User: The target is a beta-lactamase hydrolase-like protein phosphatase-like domain-containing protein. What is its binding site like?

Target sequence: MDIRQITPTYAVSPQIDPEDLAALAQAGFTTIINNRPCSEIPPSHQVDAMQIAADAAGLTFVVLPATHATLTPNLAAQQKQACAKSDGPVLAYCASGTRCTIIWAMMQVGVMSADDIVQTAADHGYDLRAMRDQLDALKNG

Starting minibinder: PSKKEIKEIEKGLKEFDEVFDDLVKNGEKMSPKELEKKFDRLFELMDKYRNLLSILALFYYADILEYFLKKYGTEEQMKKFKEVVRR

The predicted pose of the binder on its target:
């Protein structure tokens, strides 16, 4: 597992395996958010398999797929709502963790400056510099 | 964007999706030579569409490409990814 703890309550990861969910629960996570569209995923990692493993580990499992069409402030609002409902720390995953970090970045608009958002992501290995102006524009709109 | 640019963008998105779908379904059965052809084509698409796609679309495709490179790629292909994406 390659977990990147963006904040004390929100972490991102590349694709995880069903077998990883027990360790995530033991590490203190309470909610897992799947940001991967089903079209990207082989049968072994589809929602059904991941949901069964999450249930067995006592984790809440939320499906919020991020495509190029849905990677928007609306998805960030849904992700933020899922985080607010969580009893503890959240892990979000996608293919490489980048989309989950972008969603997090959009959740922070109006709370953190664009520069602080980009720096925080960079501290955890996600280069969002190309989005800086877009993040700043979202604050004004 | 112009009607011509919209058509070109749609072709690029369709080809990205087709290559990624093939990797999802068949990647474990592909030879190293077949994988090299797939990655070479994906790199060409990223470079070709860098200035035509939105930044969010570019991040979306880069996220998926990086995943497949970690799963099936070589160190040299991953190094090339960093050069193409960061260009």
């Amino acid at each position: 597992m390659d977990i990147r703890q963006i904040t004390p309550t929100y972490a991102v990861s590349p694709q995880i395996d069903p077998e990883d969910l027990a360790a995530l629960a033991q590490a203190g996570f309470t909610t897992i958010i799947n940001n991967r569209p089903c079209s990207e995923i082989p049968p072994s990692h589809q929602v059904d398999a991941m949901q069964i493993a999450a249930d067995a580990a006592g984790l809440t499992f939320v499906v919020l797929p991020a495509t190029h069409a849905t990677l928007t402030p609306n998805l960030a609002a849904q992700q933020k709502q899922a985080c607010a409902k969580s009893d503890g720390p959240v892990l979000a995953y996608c293919a490489s963790g980048t989309r989950c970090t972008i969603i997090w970045a959009m959740m922070q608009v109006g709370v953190m400056s664009a520069d602080d958002i980009v720096q925080t992501a960079a501290d955890h290995g996600y280069d969002l510099r190309a989005m800086r102006d877009q993040l700043d524009a979202l604050k004004n709109g | 964007p112009s009607k011509k640019e919209i058509k070109e963008i749609e072709k690029g998105l369709k080809e990205f999706d087709e290559v990624f779908d093939d990797l999802v379904k068949n990647g474990e059965k592909m030879s190293p030579k077949e994988l090299e052809k797939k990655f070479d084509r994906l790199f060409e698409l990223m470079d070709k569409y860098r200035n035509l796609l939105s930044i969010l679309a570019l991040f979306y495709y880069a996220d998926i490409l990086e995943y497949f490179l970690k799963k099936y790629g070589t160190e040299e292909q991953m190094k090339k990814f960093k050069e193409v994406v960061r260009r």

Advisor: The site includes the target's A95–G97 loop and adjoining T98 and R99, flanked by E40, H68 and a nonpolar patch around I102 and M131. All structures and outcomes here are computed predictions, not laboratory measurements.

User: What does the binder replacement E66Y do?

Advisor: E66, on helix 3, rests against target S96. The variant ranks worse than the start and has no reliably predicted pose. An aromatic ring may fit poorly beside that loop.

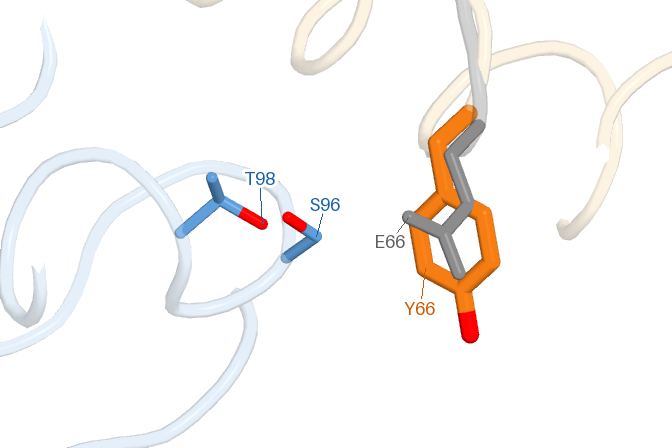
E66Y near target S96 and T98, with the old side chain gray, the new orange and target residues blue. Only one of the repeated predictions is pictured each time, with dashes for its possible hydrogen bonds; the description keeps to bonds found in a majority of the models.

User: What about A57S, F59L and Y67R together?

Advisor: A57 grazes target H68, F59 contacts the nonpolar patch, and Y67 meets target Q15, R36, A95 and S96. Predicted affinity falls sharply. With the pose uncertain, no single replacement can be blamed.

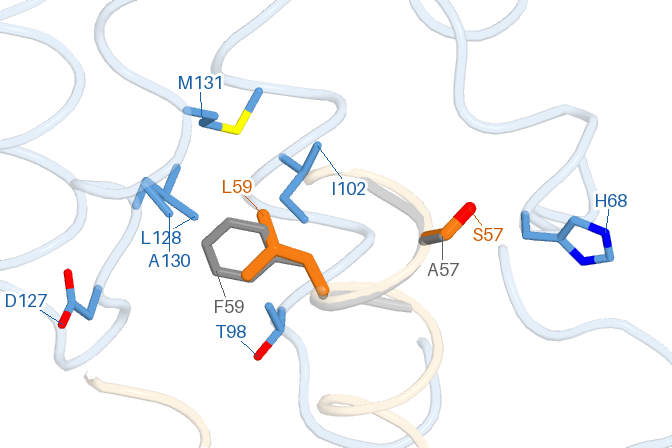
F59L and A57S near target H68, I102 and M131.

User: And I55P with L56A?

Advisor: Both original residues touch target M131, with I55 also reaching A130 and L56 reaching L71 and Q134. This scores far below the start. Proline may distort helix 3, while alanine offers less nonpolar surface.

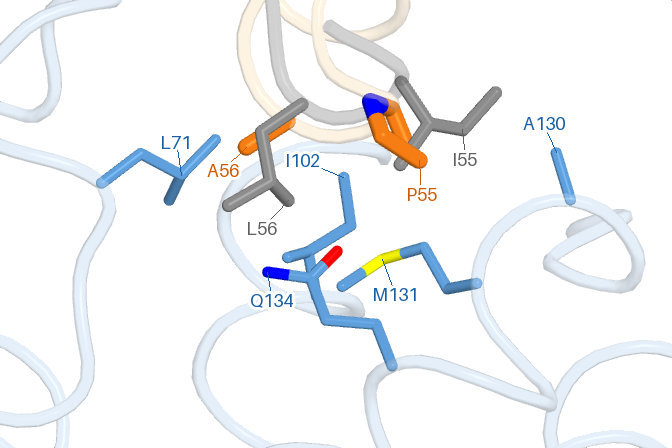
I55P and L56A beside target L71, A130 and M131.

User: How do A57Q and D63I fare?

Advisor: A57 lies near target H68. D63 hydrogen-bonds to the target backbone from A95 through T98 and forms a salt bridge with R99. The pair ranks far worse, with no dependable pose. Isoleucine cannot make those side-chain bonds, a plausible cause.

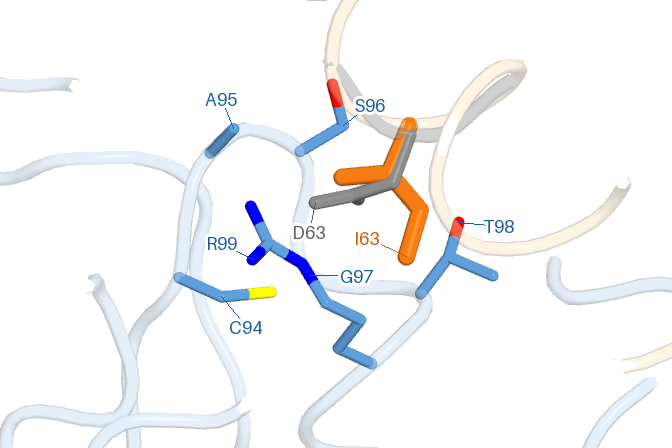
D63I overlaid on the earlier pose, beside target C94 through R99.

User: Suppose the round combines A57S, D63E and E66D?

Advisor: The original residues meet target H68, the A95–R99 stretch and S96, respectively. A much weaker binder is expected. Charges are preserved, so side-chain length may matter, though the effects cannot be separated.

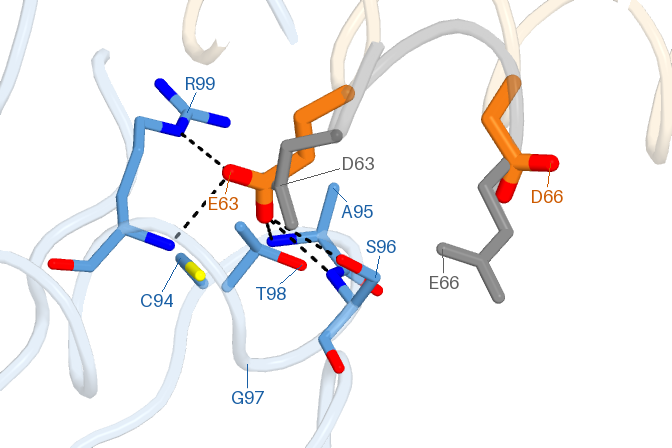
D63E and E66D beside target S96, T98 and R99.

User: What happens with V24A, L56F and E66R?

Advisor: V24, on helix 1, touches target E40, while L56 meets the nonpolar patch and E66 meets target S96. Predicted affinity drops steeply. Lost packing, crowding or charge reversal could contribute, but no trustworthy pose distinguishes them.

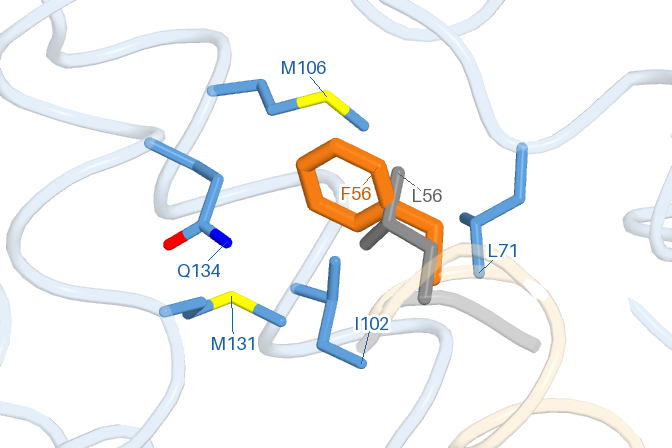
L56F among target L71, M131 and Q134.

User: And Y60R plus R86M?

Advisor: Y60 lies against target T67, H68 and R99; R86, on helix 4, skims target D127 and R129. This ranks far below the start. Arginine might be repelled by target R99, although its placement is unresolved.

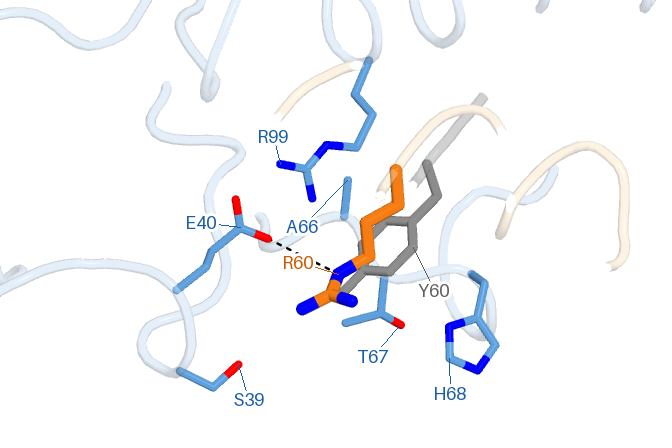
Y60R near target E40, T67, H68 and R99.

User: What about V24K with E66Y?

Advisor: V24 contacts target E40, and E66 contacts target S96. The design scores far below the start. E66Y alone costs less, suggesting that lysine adds a penalty despite the nearby acid.

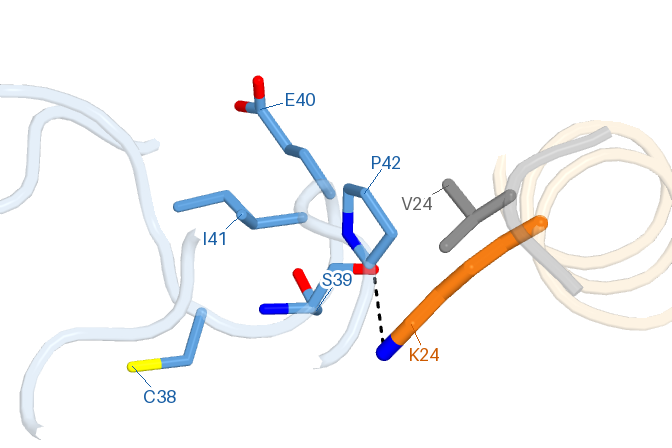
V24K beside target S39, E40 and P42.

User: How about D63L and Y67F?

Advisor: D63 bonds to the target's A95–R99 stretch, and Y67 leans on target Q15, R36 and A95. Predicted affinity falls a long way, leaving no clear pose. Both replacements remove polar groups, possibly ones this surface needs.

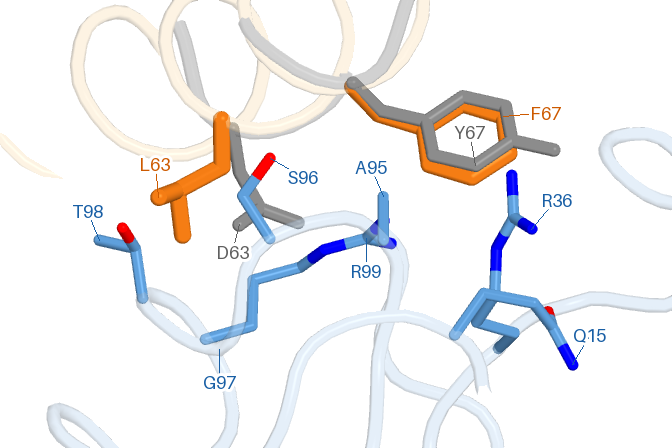
D63L and Y67F overlaid on the earlier pose, near target Q15, R36 and R99.

User: What does D63G do alone?

Advisor: It removes the carboxylate held by the target backbone and R99. The variant ranks far worse, isolating this position's importance. Aspartate probably sits in the loop much as a phosphate would, accepting backbone hydrogen bonds.

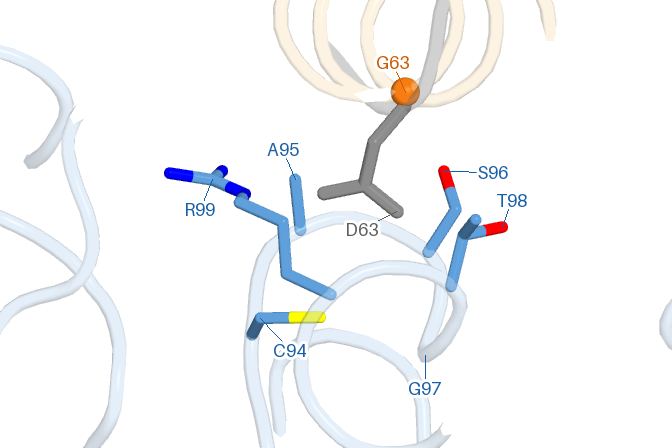
D63G placed on the earlier pose, beside target C94 through R99.

User: And D63L alone?

Advisor: Leucine replaces that same loop-bound aspartate with something similarly branched but nonpolar. It is expected to be a far weaker binder, so filling the space apparently cannot substitute for charge and hydrogen bonding.

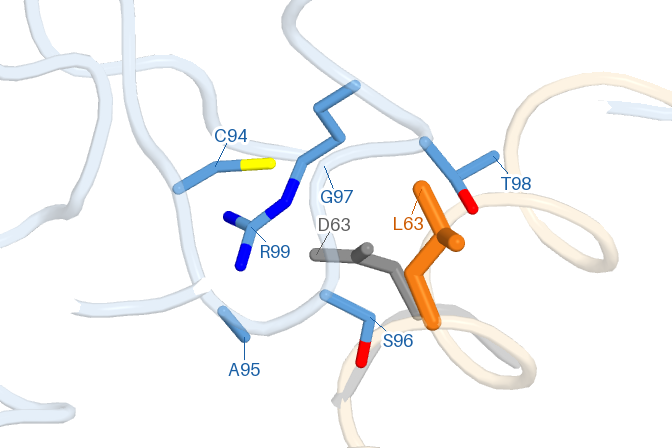
D63L superimposed on the earlier pose, near target S96 and R99.

User: What comes of V24Y with I55A?

Advisor: V24 meets target E40, and I55 covers target A130 and M131. The result scores far below the start, still the running best. Tyrosine may be too bulky or alanine too small; the pose is too uncertain to tell.

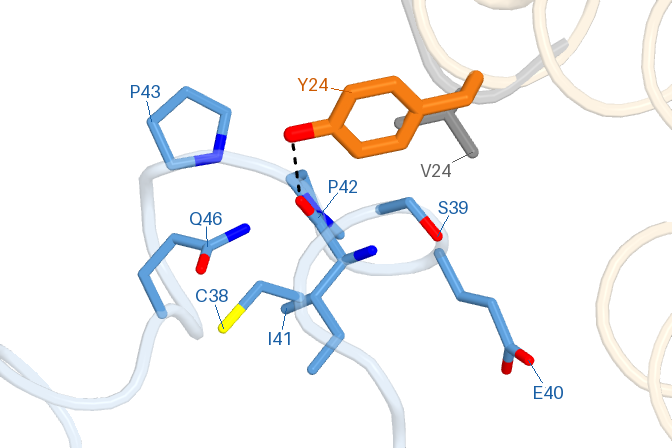
V24Y near target E40, P42 and Q46.

User: And V24I with V85I?

Advisor: V24 touches target E40, whereas V85, on helix 4, has no consistent target contact. This ranks better and becomes the running best. I24 still touches E40, I85 stays off the interface, and binder Y67 loses its contact with target Q15. Slightly larger side chains may improve packing, but the contacts don't explain the gain.

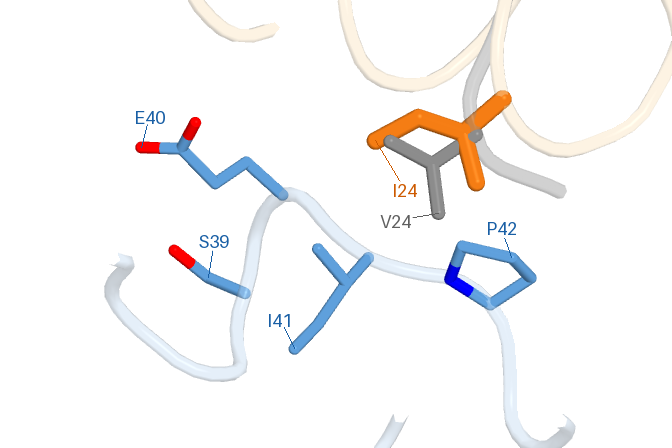
V24I beside target S39, E40 and P42.

User: On that design, what do L13Y, F59L and Y60R do?

Advisor: L13, on helix 1, brushes target H68. F59 contacts target I102, L128, A130 and M131, and Y60 meets target T67, H68 and R99. Predicted affinity rises, and all three carry forward.

Y13 now rests on target H68, while L59 keeps I102 and M131. R60 forms a salt bridge with target E40 but sits near the like-charged R99. F59L and Y60R each appear in earlier losing combinations, so context seems to matter, perhaps because Y13 takes over the H68 contact.

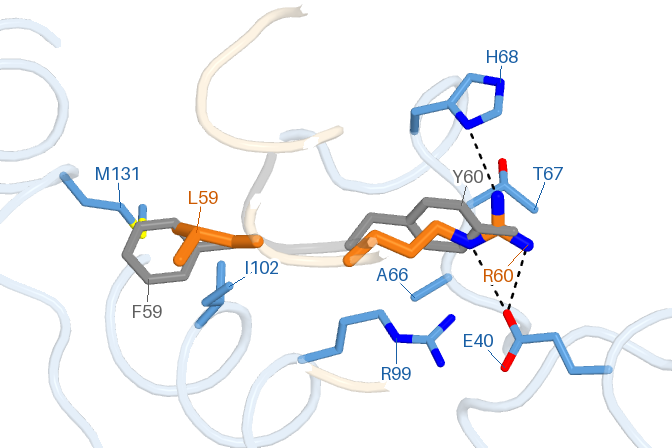
Y60R and F59L among target E40, R99, I102 and M131.

User: What about D40E in the binder?

Advisor: Binder D40, on helix 2, makes no lasting contact with the target. The variant ranks far worse than the running best. The glutamate makes none either, and binder I55 gains a contact with target Q134, which leaves the loss unexplained.

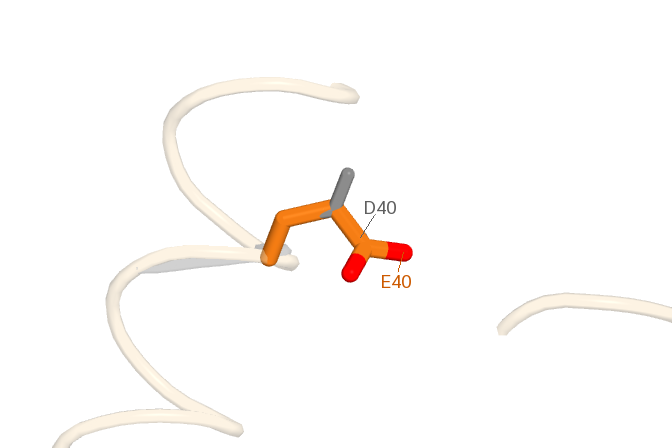
Binder D40E, with the old binder overlaid on the new pose and no target residue close enough to draw.

User: How does R60L fare?

Advisor: R60 pairs with target E40 and lies against T67 and R99. The replacement scores above the running best and is kept. L60 contacts target T67, L71 and R99, while binder L56 loses L71. Nonpolar packing and relief from repulsion by R99 probably outweigh the lost salt bridge.

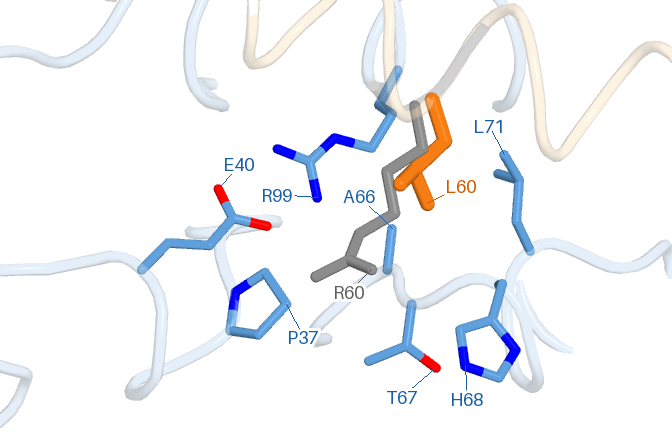
R60L among target E40, T67, L71 and R99.

User: And Y13Q, L59H and D63G together?

Advisor: Y13 touches target H68, L59 touches target I102, and D63 bonds to the loop. Predicted affinity falls far below that of the running best, with no reliable pose. Losing the aspartate could suffice, given the earlier D63G result.

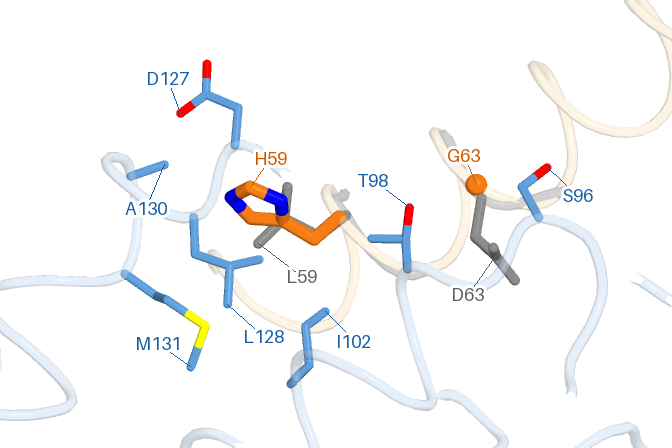
D63G and L59H overlaid on the earlier pose, near target S96, T98, I102 and M131.

User: Which design is best overall?

Advisor: The one from the R60L round, which ranks far better than the start and has a confidently predicted interface. It carries L13Y, V24I, F59L, Y60L and V85I.

Its sequence: PSKKEIKEIEKGYKEFDEVFDDLIKNGEKMSPKELEKKFDRLFELMDKYRNLLSILALLLYADILEYFLKKYGTEEQMKKFKEVIRR

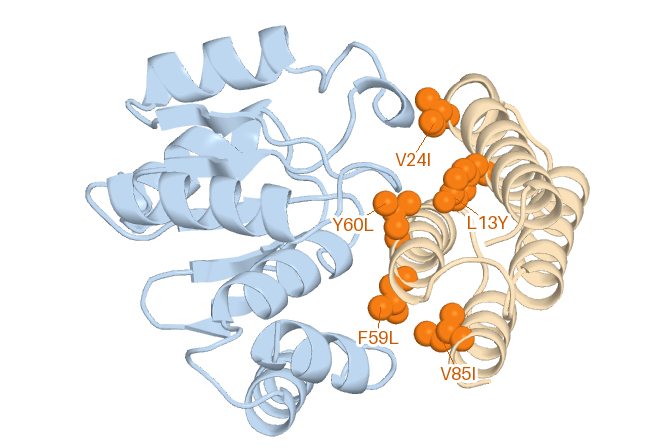
The final complex, with the target pale blue, the binder pale orange and side chains changed from the start as orange spheres.

User: What does this target want from a binder?

Advisor: The predictions favor an interface carried by helix 3, with aspartate at 63 bonding to the target's A95–T98 backbone and R99. Around it they favor nonpolar side chains: I55 and L56 against target M131, L59 against I102, and I64 against E40 and R99. At 60, leucine is preferred to arginine.

Binder E66 and Y67 line the target loop. From helix 1, Y13 meets target H68 and I24 meets target E40, though neither replacement is tested alone.

The predictions argue against replacing D63, against tyrosine at 66, and against glutamate at binder position 40, even though it lies outside the interface. More tentatively, since the evidence comes from combinations, they disfavor proline or alanine at 55, alanine or phenylalanine at 56, and lysine or tyrosine at 24.